# Designing a minibinder against an archaeal ArsR

The binder covers a patch of the archaeal regulatory protein ArsR where helices meet a pair of strands. This surface mixes nonpolar and aromatic side chains with several lysines and arginines.

Target sequence: MENASLDKIVRILTDNYAIKILAATNKEEKSAIQLSQELEVPIAACYRRLHMLEKAGLIDAYEKITPKGKKMRYYMSKIKRAHIKIEDNTLIVELLFSNGNKKKYNGKIVAG

Starting binder, 84 residues: HIKEDEIDKLLKKLAKEFFKFDDTEDGKEVAEDFRYFFEDNMDEDGNFTLDGKFKKNMREMMEDYKEFFKDNKLFEKVFKAFNQ

Predicted structure:
Amino acid sequence: MENASLDKIVRILTDNYAIKILAATNKEEKSAIQLSQELEVPIAACYRRLHMLEKAGLIDAYEKITPKGKKMRYYMSKIKRAHIKIEDNTLIVELLFSNGNKKKYNGKIVAG
Amino acid sequence: HIKEDEIDKLLKKLAKEFFKFDDTEDGKEVAEDFRYFFEDNMDEDGNFTLDGKFKKNMREMMEDYKEFFKDNKLFEKVFKAFNQ
């Protein structure tokens, strides 16, 4: 169970589209359409990564209503910094969140 | 060949299907992605602007998820309309 959490976070942080999305939303919230255009990522791939990132707690989603009543969904990365390290058969992932909170994942690379 | 006003009606029907999707079924994440896409592209009256950018994005959404909806008649009709 703990290894599934580490495996998931590593998959996310090594996913090319997910990393681009986190970087693009680090200082500025953006809609999926904006991300798709700016990053040249297919729109469906953007929604899949945004969904995955939101479930993992790495990005926040906001619904905003324009002056004309249109709902728009925007996303902002919760991550300020991410480090991935490999030390003596141990994989270590360290996250620093924008609110100052820290989270660390570690586990052995070779089972058994 | 399907006319634009007919396409708009089909899109609204498809969007309503996704807005009512229950989180307890397989593919709820796919349906949720479509729901957000529709919400991000609708105006306050529930209408779509069928410009080239929207059509390109809609085609990409449908192509990526076509296997999930291959037995859905409404999806197939919309898919054909955007690939004419």

At the outset, the binder's second helix lies along target Tyr47 and His51, and its third covers target Ile43, Ala44 and Arg48. Each mutant is made from the current lead, the best design so far, and compared with it. Mutated residues always belong to the binder. All structures and outcomes here are computed, and none is measured.

## 1. Position 44

Alanine in place of Glu44 gives a predicted gain in affinity. In this binder loop, the glutamate rests against target Lys68, whereas the alanine touches target Gly69. A small side chain may let the loop settle closer to the target's strand. This mutant becomes the current lead.

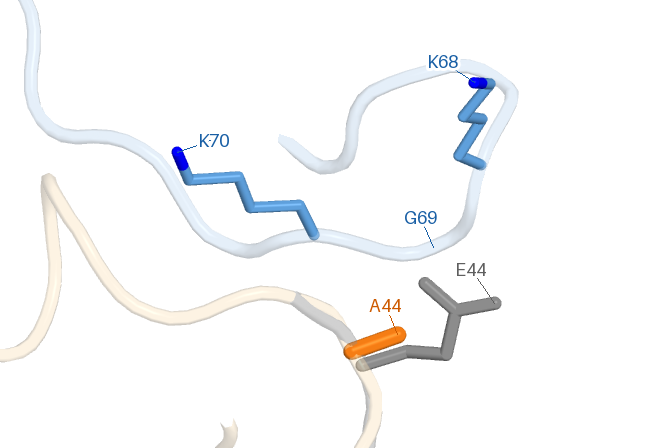
Alanine in place of Glu44 near target Lys68, Gly69 and Lys70, with the old side chain gray, the new one orange and target residues blue. The close-ups each come from a single predicted structure, whose polar contacts are dashed; some don't hold up in repeat predictions, and the text doesn't count them.

## 2. Position 53

With serine in place of Lys53, predicted affinity is maintained. The lysine, on helix 3, hydrogen-bonds to target Gln37, which the shorter serine hardly reaches. That bond apparently contributes little, as is common when water can substitute for a partner. The lead keeps its lysine.

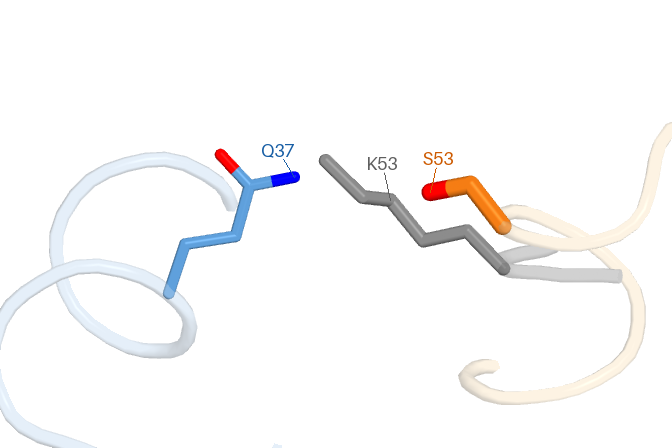
Serine in place of Lys53, with target Gln37.

## 3. Position 39

With lysine in place of Glu39, the mutant is predicted to bind far more loosely than the current lead. The glutamate, on helix 2, sits near the like-charged target Glu63 but also forms a salt bridge with target Lys71. The mutant has no reliable modelled placement. Reversing the charge may trade one repulsion for another while sacrificing the bridge, so Glu39 stays.

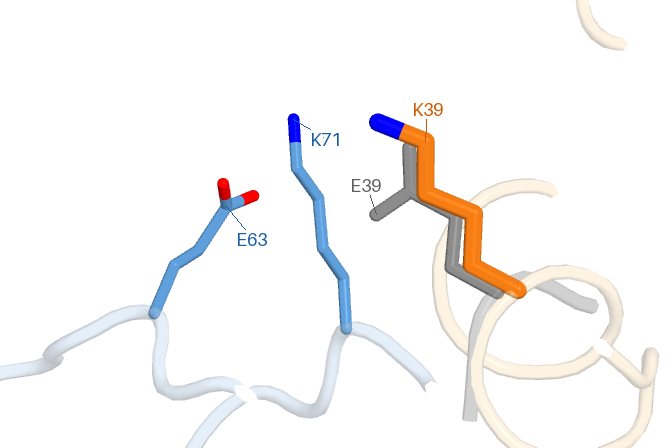
Lysine in place of Glu39, with target Glu63 and Lys71.

## 4. Position 32

Introducing lysine in place of Glu32 leaves predicted affinity essentially unchanged. This helix 2 position loses its hydrogen bond to target His51 but still leans on that residue, and binder Met42 gains a backbone hydrogen bond to target Lys70. The loss and gain may offset each other. The mutation is not kept.

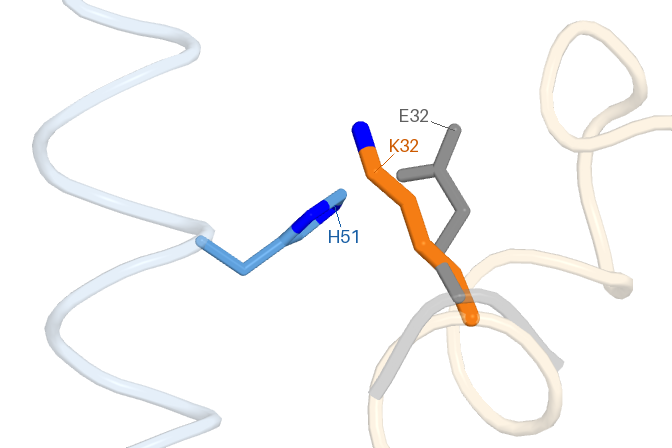
Lysine in place of Glu32, with target His51.

## 5. Position 61

Valine in place of Met61 brings a large predicted loss of affinity. The methionine reaches from helix 3 to target Ile43, Ala44 and Tyr47, while the mutant cannot be placed with confidence. Valine is probably too short to cover this nonpolar patch, and its branching suits a helix less well. The lead stands.

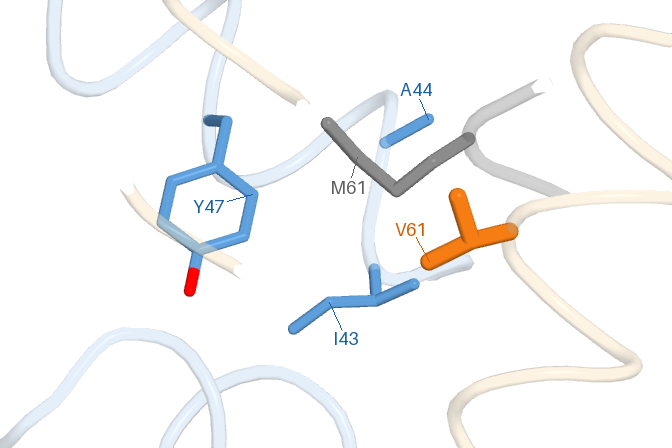
Valine in place of Met61, with target Ile43, Ala44 and Tyr47.

## 6. Positions 33 and 47

With isoleucine in place of Asp33 and aspartate in place of Asn47, predicted affinity increases greatly. Binder Asp33, on helix 2, touches only target Tyr47, while the isoleucine also meets target Arg48. A hydrocarbon plausibly suits the tyrosine ring and arginine stem better than a carboxylate, which is costly to bury. Binder loop position 47 makes no lasting contact in either form, though its contribution is not tested separately. Both mutations are carried forward.

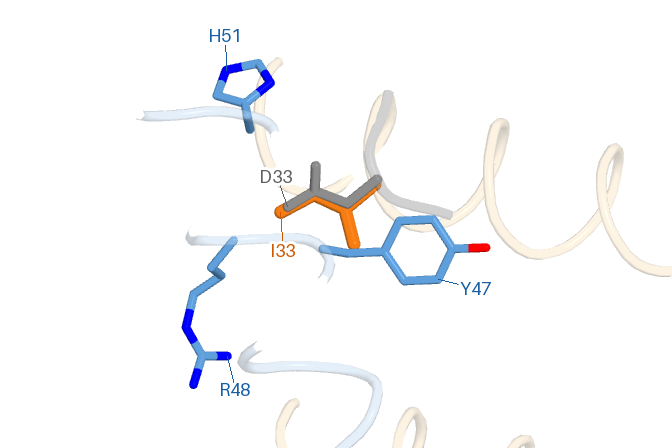
Isoleucine in place of Asp33, with target Tyr47, Arg48 and His51.

## 7. Positions 29 and 43

With aspartate in place of Glu29 and tyrosine in place of Asp43, the mutant is predicted to bind more loosely than the current lead. Position 29, on helix 2, keeps touching target His51 and adds a salt bridge to target Lys55. The loop tyrosine rests on target Lys70, which Asp43 only grazes. However, binder Phe37 loses target Ile43, and binder Ala44 loses target Gly69. The interface seems to shift unfavorably, with neither mutation clearly responsible, and both are dropped.

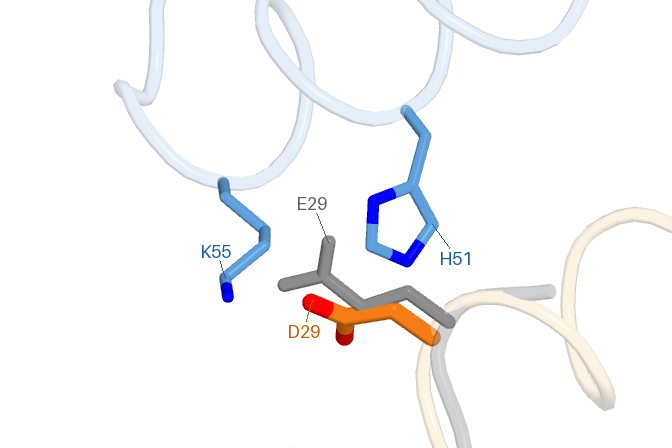
Aspartate in place of Glu29, with target His51 and Lys55.

## 8. Positions 32 and 40

Introducing lysine in place of Glu32 and glutamate in place of Asp40 sharply decreases predicted affinity. Position 32 loses target His51. At position 40, on helix 2, glutamate preserves the hydrogen bonds to target Tyr47 and the Arg73 backbone, but the backbone bond to target Lys70 disappears. Since Lys32 alone is tolerated in an earlier lead, suspicion falls on Glu40, whose extra carbon may push the binder outward. Neither is kept.

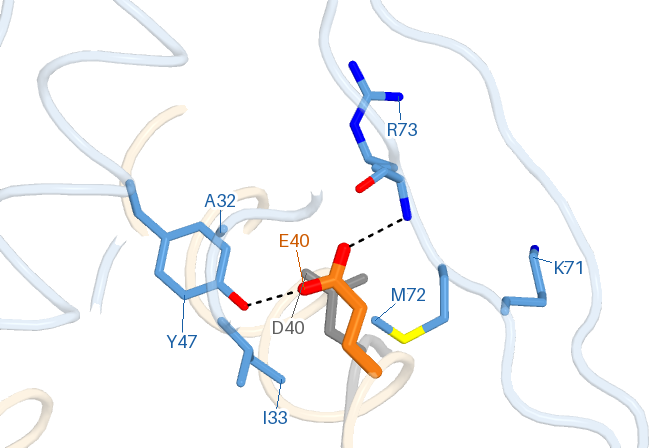
Glutamate in place of Asp40, with target residues including Tyr47, Met72 and Arg73.

## 9. Positions 32, 41 and 64

Arginine in place of Glu32, glycine in place of Asn41 and arginine in place of Asp64 give a large predicted loss. No dependable complex emerges. In the lead, Glu32 bonds to target His51, Asn41 brushes target Ile33 and Lys70, and Asp64 pairs with target Arg48. Arg64 would face a like charge, and glycine could loosen helix 2, but these effects cannot be separated. The lead is unchanged.

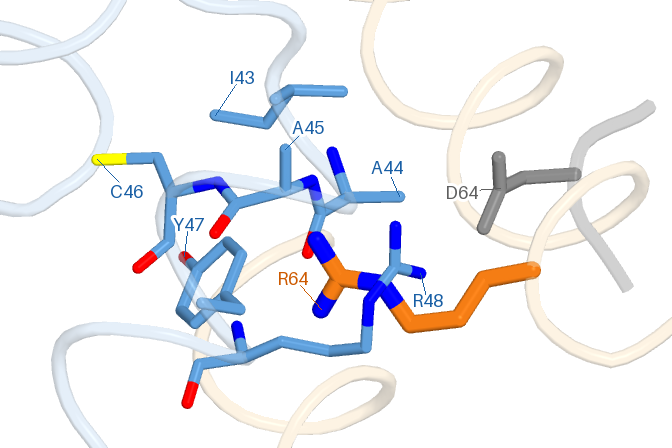
Arginine in place of Asp64, laid onto the earlier design's pose, with target Ile43 through Arg48.

## 10. Positions 36 and 61

With asparagine in place of Tyr36 and phenylalanine in place of Met61, predicted affinity increases. Asn36, on helix 2, retains the tyrosine's contacts with target Tyr47 and Arg73. Met61 in the current lead touches target Ile43 and Ala44, and phenylalanine extends this to Tyr47. Considering the valine result, a large nonpolar group seems to suit this patch, although the credit may be shared. Both mutations join the lead.

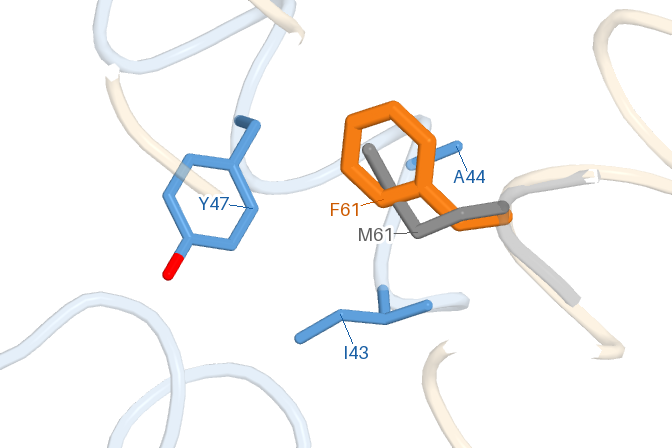
Phenylalanine in place of Met61, with target Ile43, Ala44 and Tyr47.

## 11. Positions 39, 40 and 57

Tryptophan in place of Glu39, leucine in place of Asp40 and isoleucine in place of Asn57 are predicted to make a far looser binder. Its position on the target is uncertain. Leucine cannot reproduce the side-chain hydrogen bonding of Asp40 at target Tyr47 and Arg73, which is one possible cause. The changes near target Glu63 (position 39) and Ile43 (position 57) may also matter. None is retained.

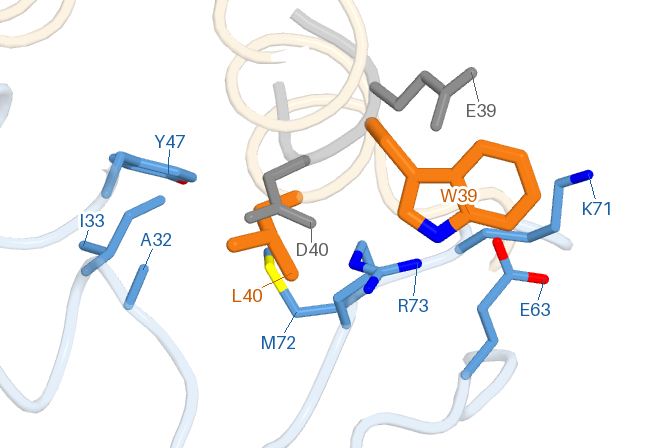
Leucine in place of Asp40 and tryptophan in place of Glu39, laid onto the earlier design's pose, with target residues including Tyr47, Glu63 and Arg73.

## 12. Position 57

Introducing phenylalanine in place of Asn57 greatly decreases predicted affinity. The asparagine, on helix 3, lies against target Ile43. The new ring moves onto target Ala44 and Tyr47, while binder Phe61 loses its contacts with all three residues. The two rings, one helical turn apart, apparently compete for the same patch. Asn57 stays.

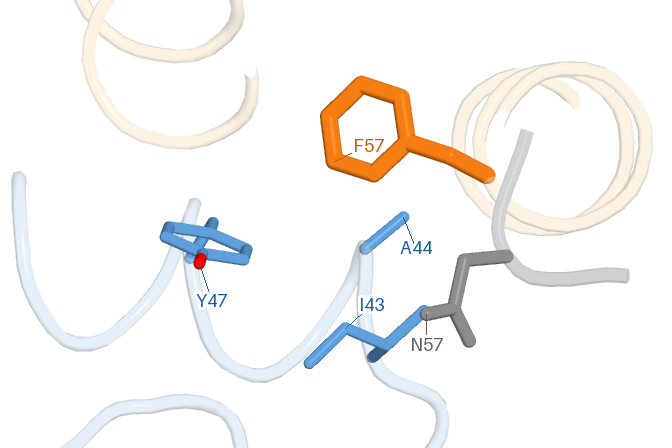
Phenylalanine in place of Asn57, with the old binder laid onto the new pose, near target Ile43, Ala44 and Tyr47.

## 13. Positions 32 and 60

Asparagine in place of Glu32, with arginine in place of Glu60, leads to a large predicted loss. The mutant has no trustworthy placement. Glu32 bonds to target His51, while Glu60, on helix 3, only skims target Ile43, so the contacts explain little. Making the binder less negative against a basic surface may contribute. Both are dropped.

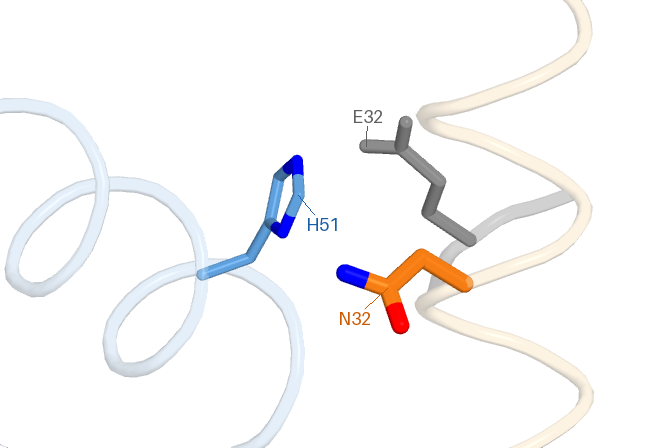
Asparagine in place of Glu32, with target His51.

## 14. Positions 29 and 41

With asparagine in place of Glu29 and aspartate in place of Asn41, predicted affinity falls steeply. The model cannot settle on a complex. Glu29 rests on target His51, and Asn41 lightly touches target Ile33, Tyr47 and Lys70. These modest contacts do not account for so large a drop. The lead stands.

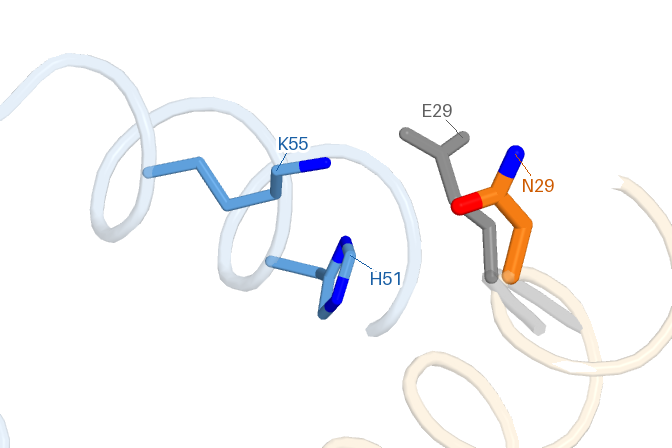
Asparagine in place of Glu29, laid onto the earlier design's pose, with target His51 and Lys55.

## 15. Positions 39 and 40

With alanine in place of Glu39 and glutamate in place of Asp40, the mutant is expected to bind far more loosely than the current lead. No convincing arrangement is found, even though alanine removes the like charge beside target Glu63. As in mutant 8, lengthening Asp40 may upset its fit among target Tyr47, Met72 and Arg73, but losing Glu39 could also hurt. Neither is kept.

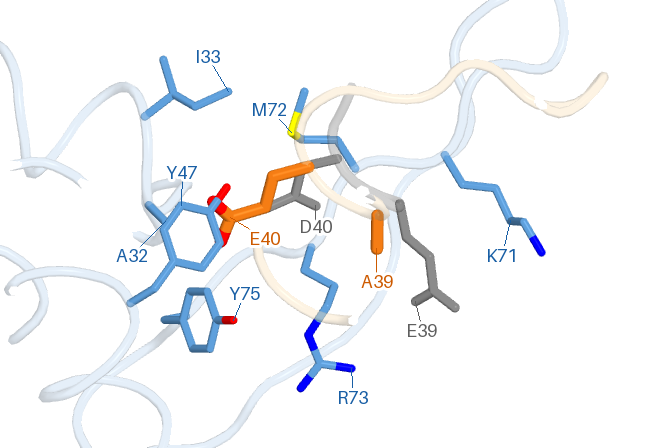
Glutamate in place of Asp40 and alanine in place of Glu39, laid onto the earlier design's pose, with target residues including Tyr47, Lys71 and Arg73.

## 16. Positions 29 and 33

Introducing aspartate in place of Glu29 and tyrosine in place of Ile33 markedly decreases predicted affinity. The mutant's placement is unreliable. Binder Ile33 nestles among target Tyr47, Arg48 and His51, where tyrosine may be too bulky. Yet Asp29, which shortens a residue touching His51, also appears in mutant 7 and could share the blame. Both are dropped.

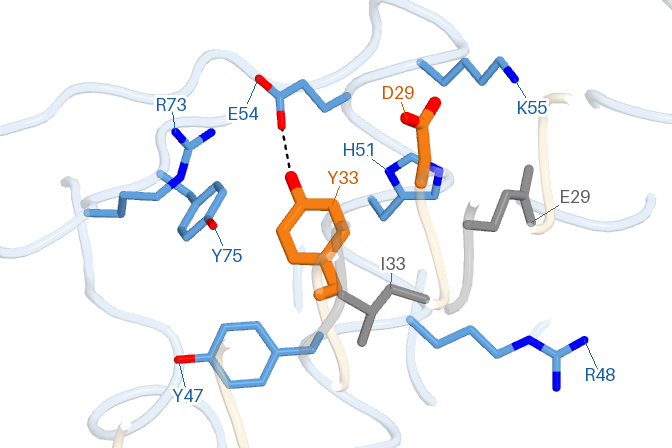
Tyrosine in place of Ile33 and aspartate in place of Glu29, with target residues including Tyr47, Arg48, His51 and Lys55.

## 17. Positions 18, 27 and 43

Leucine in place of Phe18, lysine in place of Gly27 and tyrosine in place of Asp43 give a predicted gain. Positions 18 and 27, on helices 1 and 2, make no persistent target contact, though lysine favors a helix more than glycine does. Tyr43 only grazes target Lys68, Gly69 and Lys70, where Asp43 grazes Lys70 alone.

Nearby, binder Ala44 gains a backbone-to-backbone hydrogen bond with target Gly69, and binder Thr49 meets target Lys70, while binder Phe37 loses target Ile43. The loop may be better seated, but no single mutation can be credited, especially as Tyr43 also occurs in mutant 7. All three are carried forward.

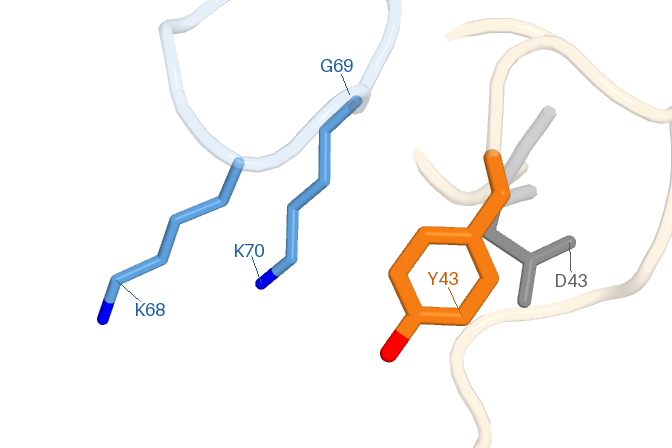
Tyrosine in place of Asp43, with target Lys68, Gly69 and Lys70.

## 18. Position 42

With glutamine in place of Met42, predicted affinity is maintained. Both residues form the same backbone-to-backbone hydrogen bond from the binder loop to target Lys71. Because that bond uses no side-chain atoms, the swap plausibly matters little. The lead keeps Met42.

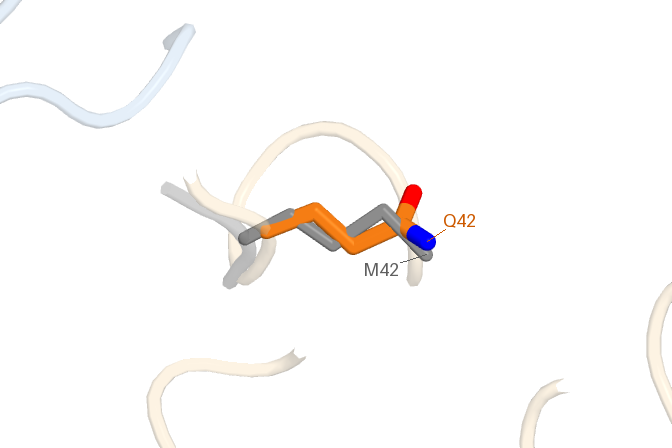
Glutamine in place of Met42, with no target residue close enough to be drawn.

## The final design

Mutant 17 is the best overall, with a confidently modelled interface and much higher predicted affinity than the start. It carries Leu18, Lys27, Ile33, Asn36, Tyr43, Ala44, Asp47 and Phe61.

Final sequence: HIKEDEIDKLLKKLAKELFKFDDTEDKKEVAEIFRNFFEDNMYADGDFTLDGKFKKNMREFMEDYKEFFKDNKLFEKVFKAFNQ

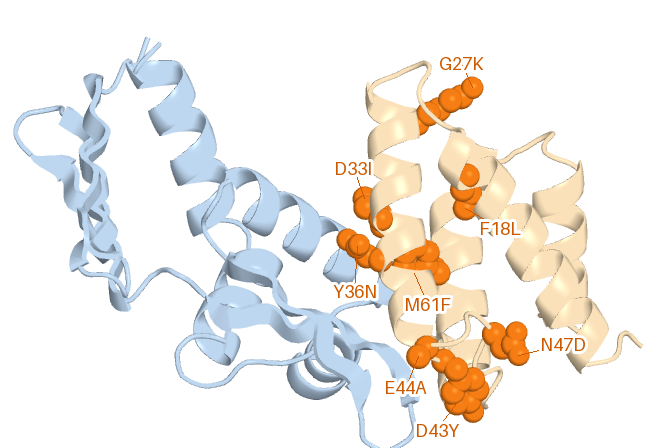
The final complex, with the target pale blue, the binder pale orange and side chains that differ from the start as orange spheres.

## What this target wants from a binder

The predictions favor nonpolar cover around target Tyr47: a medium aliphatic side chain at binder position 33 and a large one, such as phenylalanine, at 61, which also covers target Ile43 and Ala44. Binder Asn36 and Phe37 add to the contact with Tyr47.

They also favor precise polar partners. Binder Asp40 bonds to target Tyr47 and the Arg73 backbone, and every mutant replacing it fares much worse, although always alongside other mutations. Binder Asp64 pairs with target Arg48, and position 39 prefers glutamate to lysine. In the loop, binder positions 42 and 44 bond through their backbones to target Lys71 and Gly69, with alanine preferred to glutamate at 44.

Positions 42 and 53 tolerate the substitutions tried. The predictions argue against shrinking position 61, crowding it with a ring at 57 or reversing the charge at 39, and less directly against lengthening Asp40 or enlarging binder Ile33.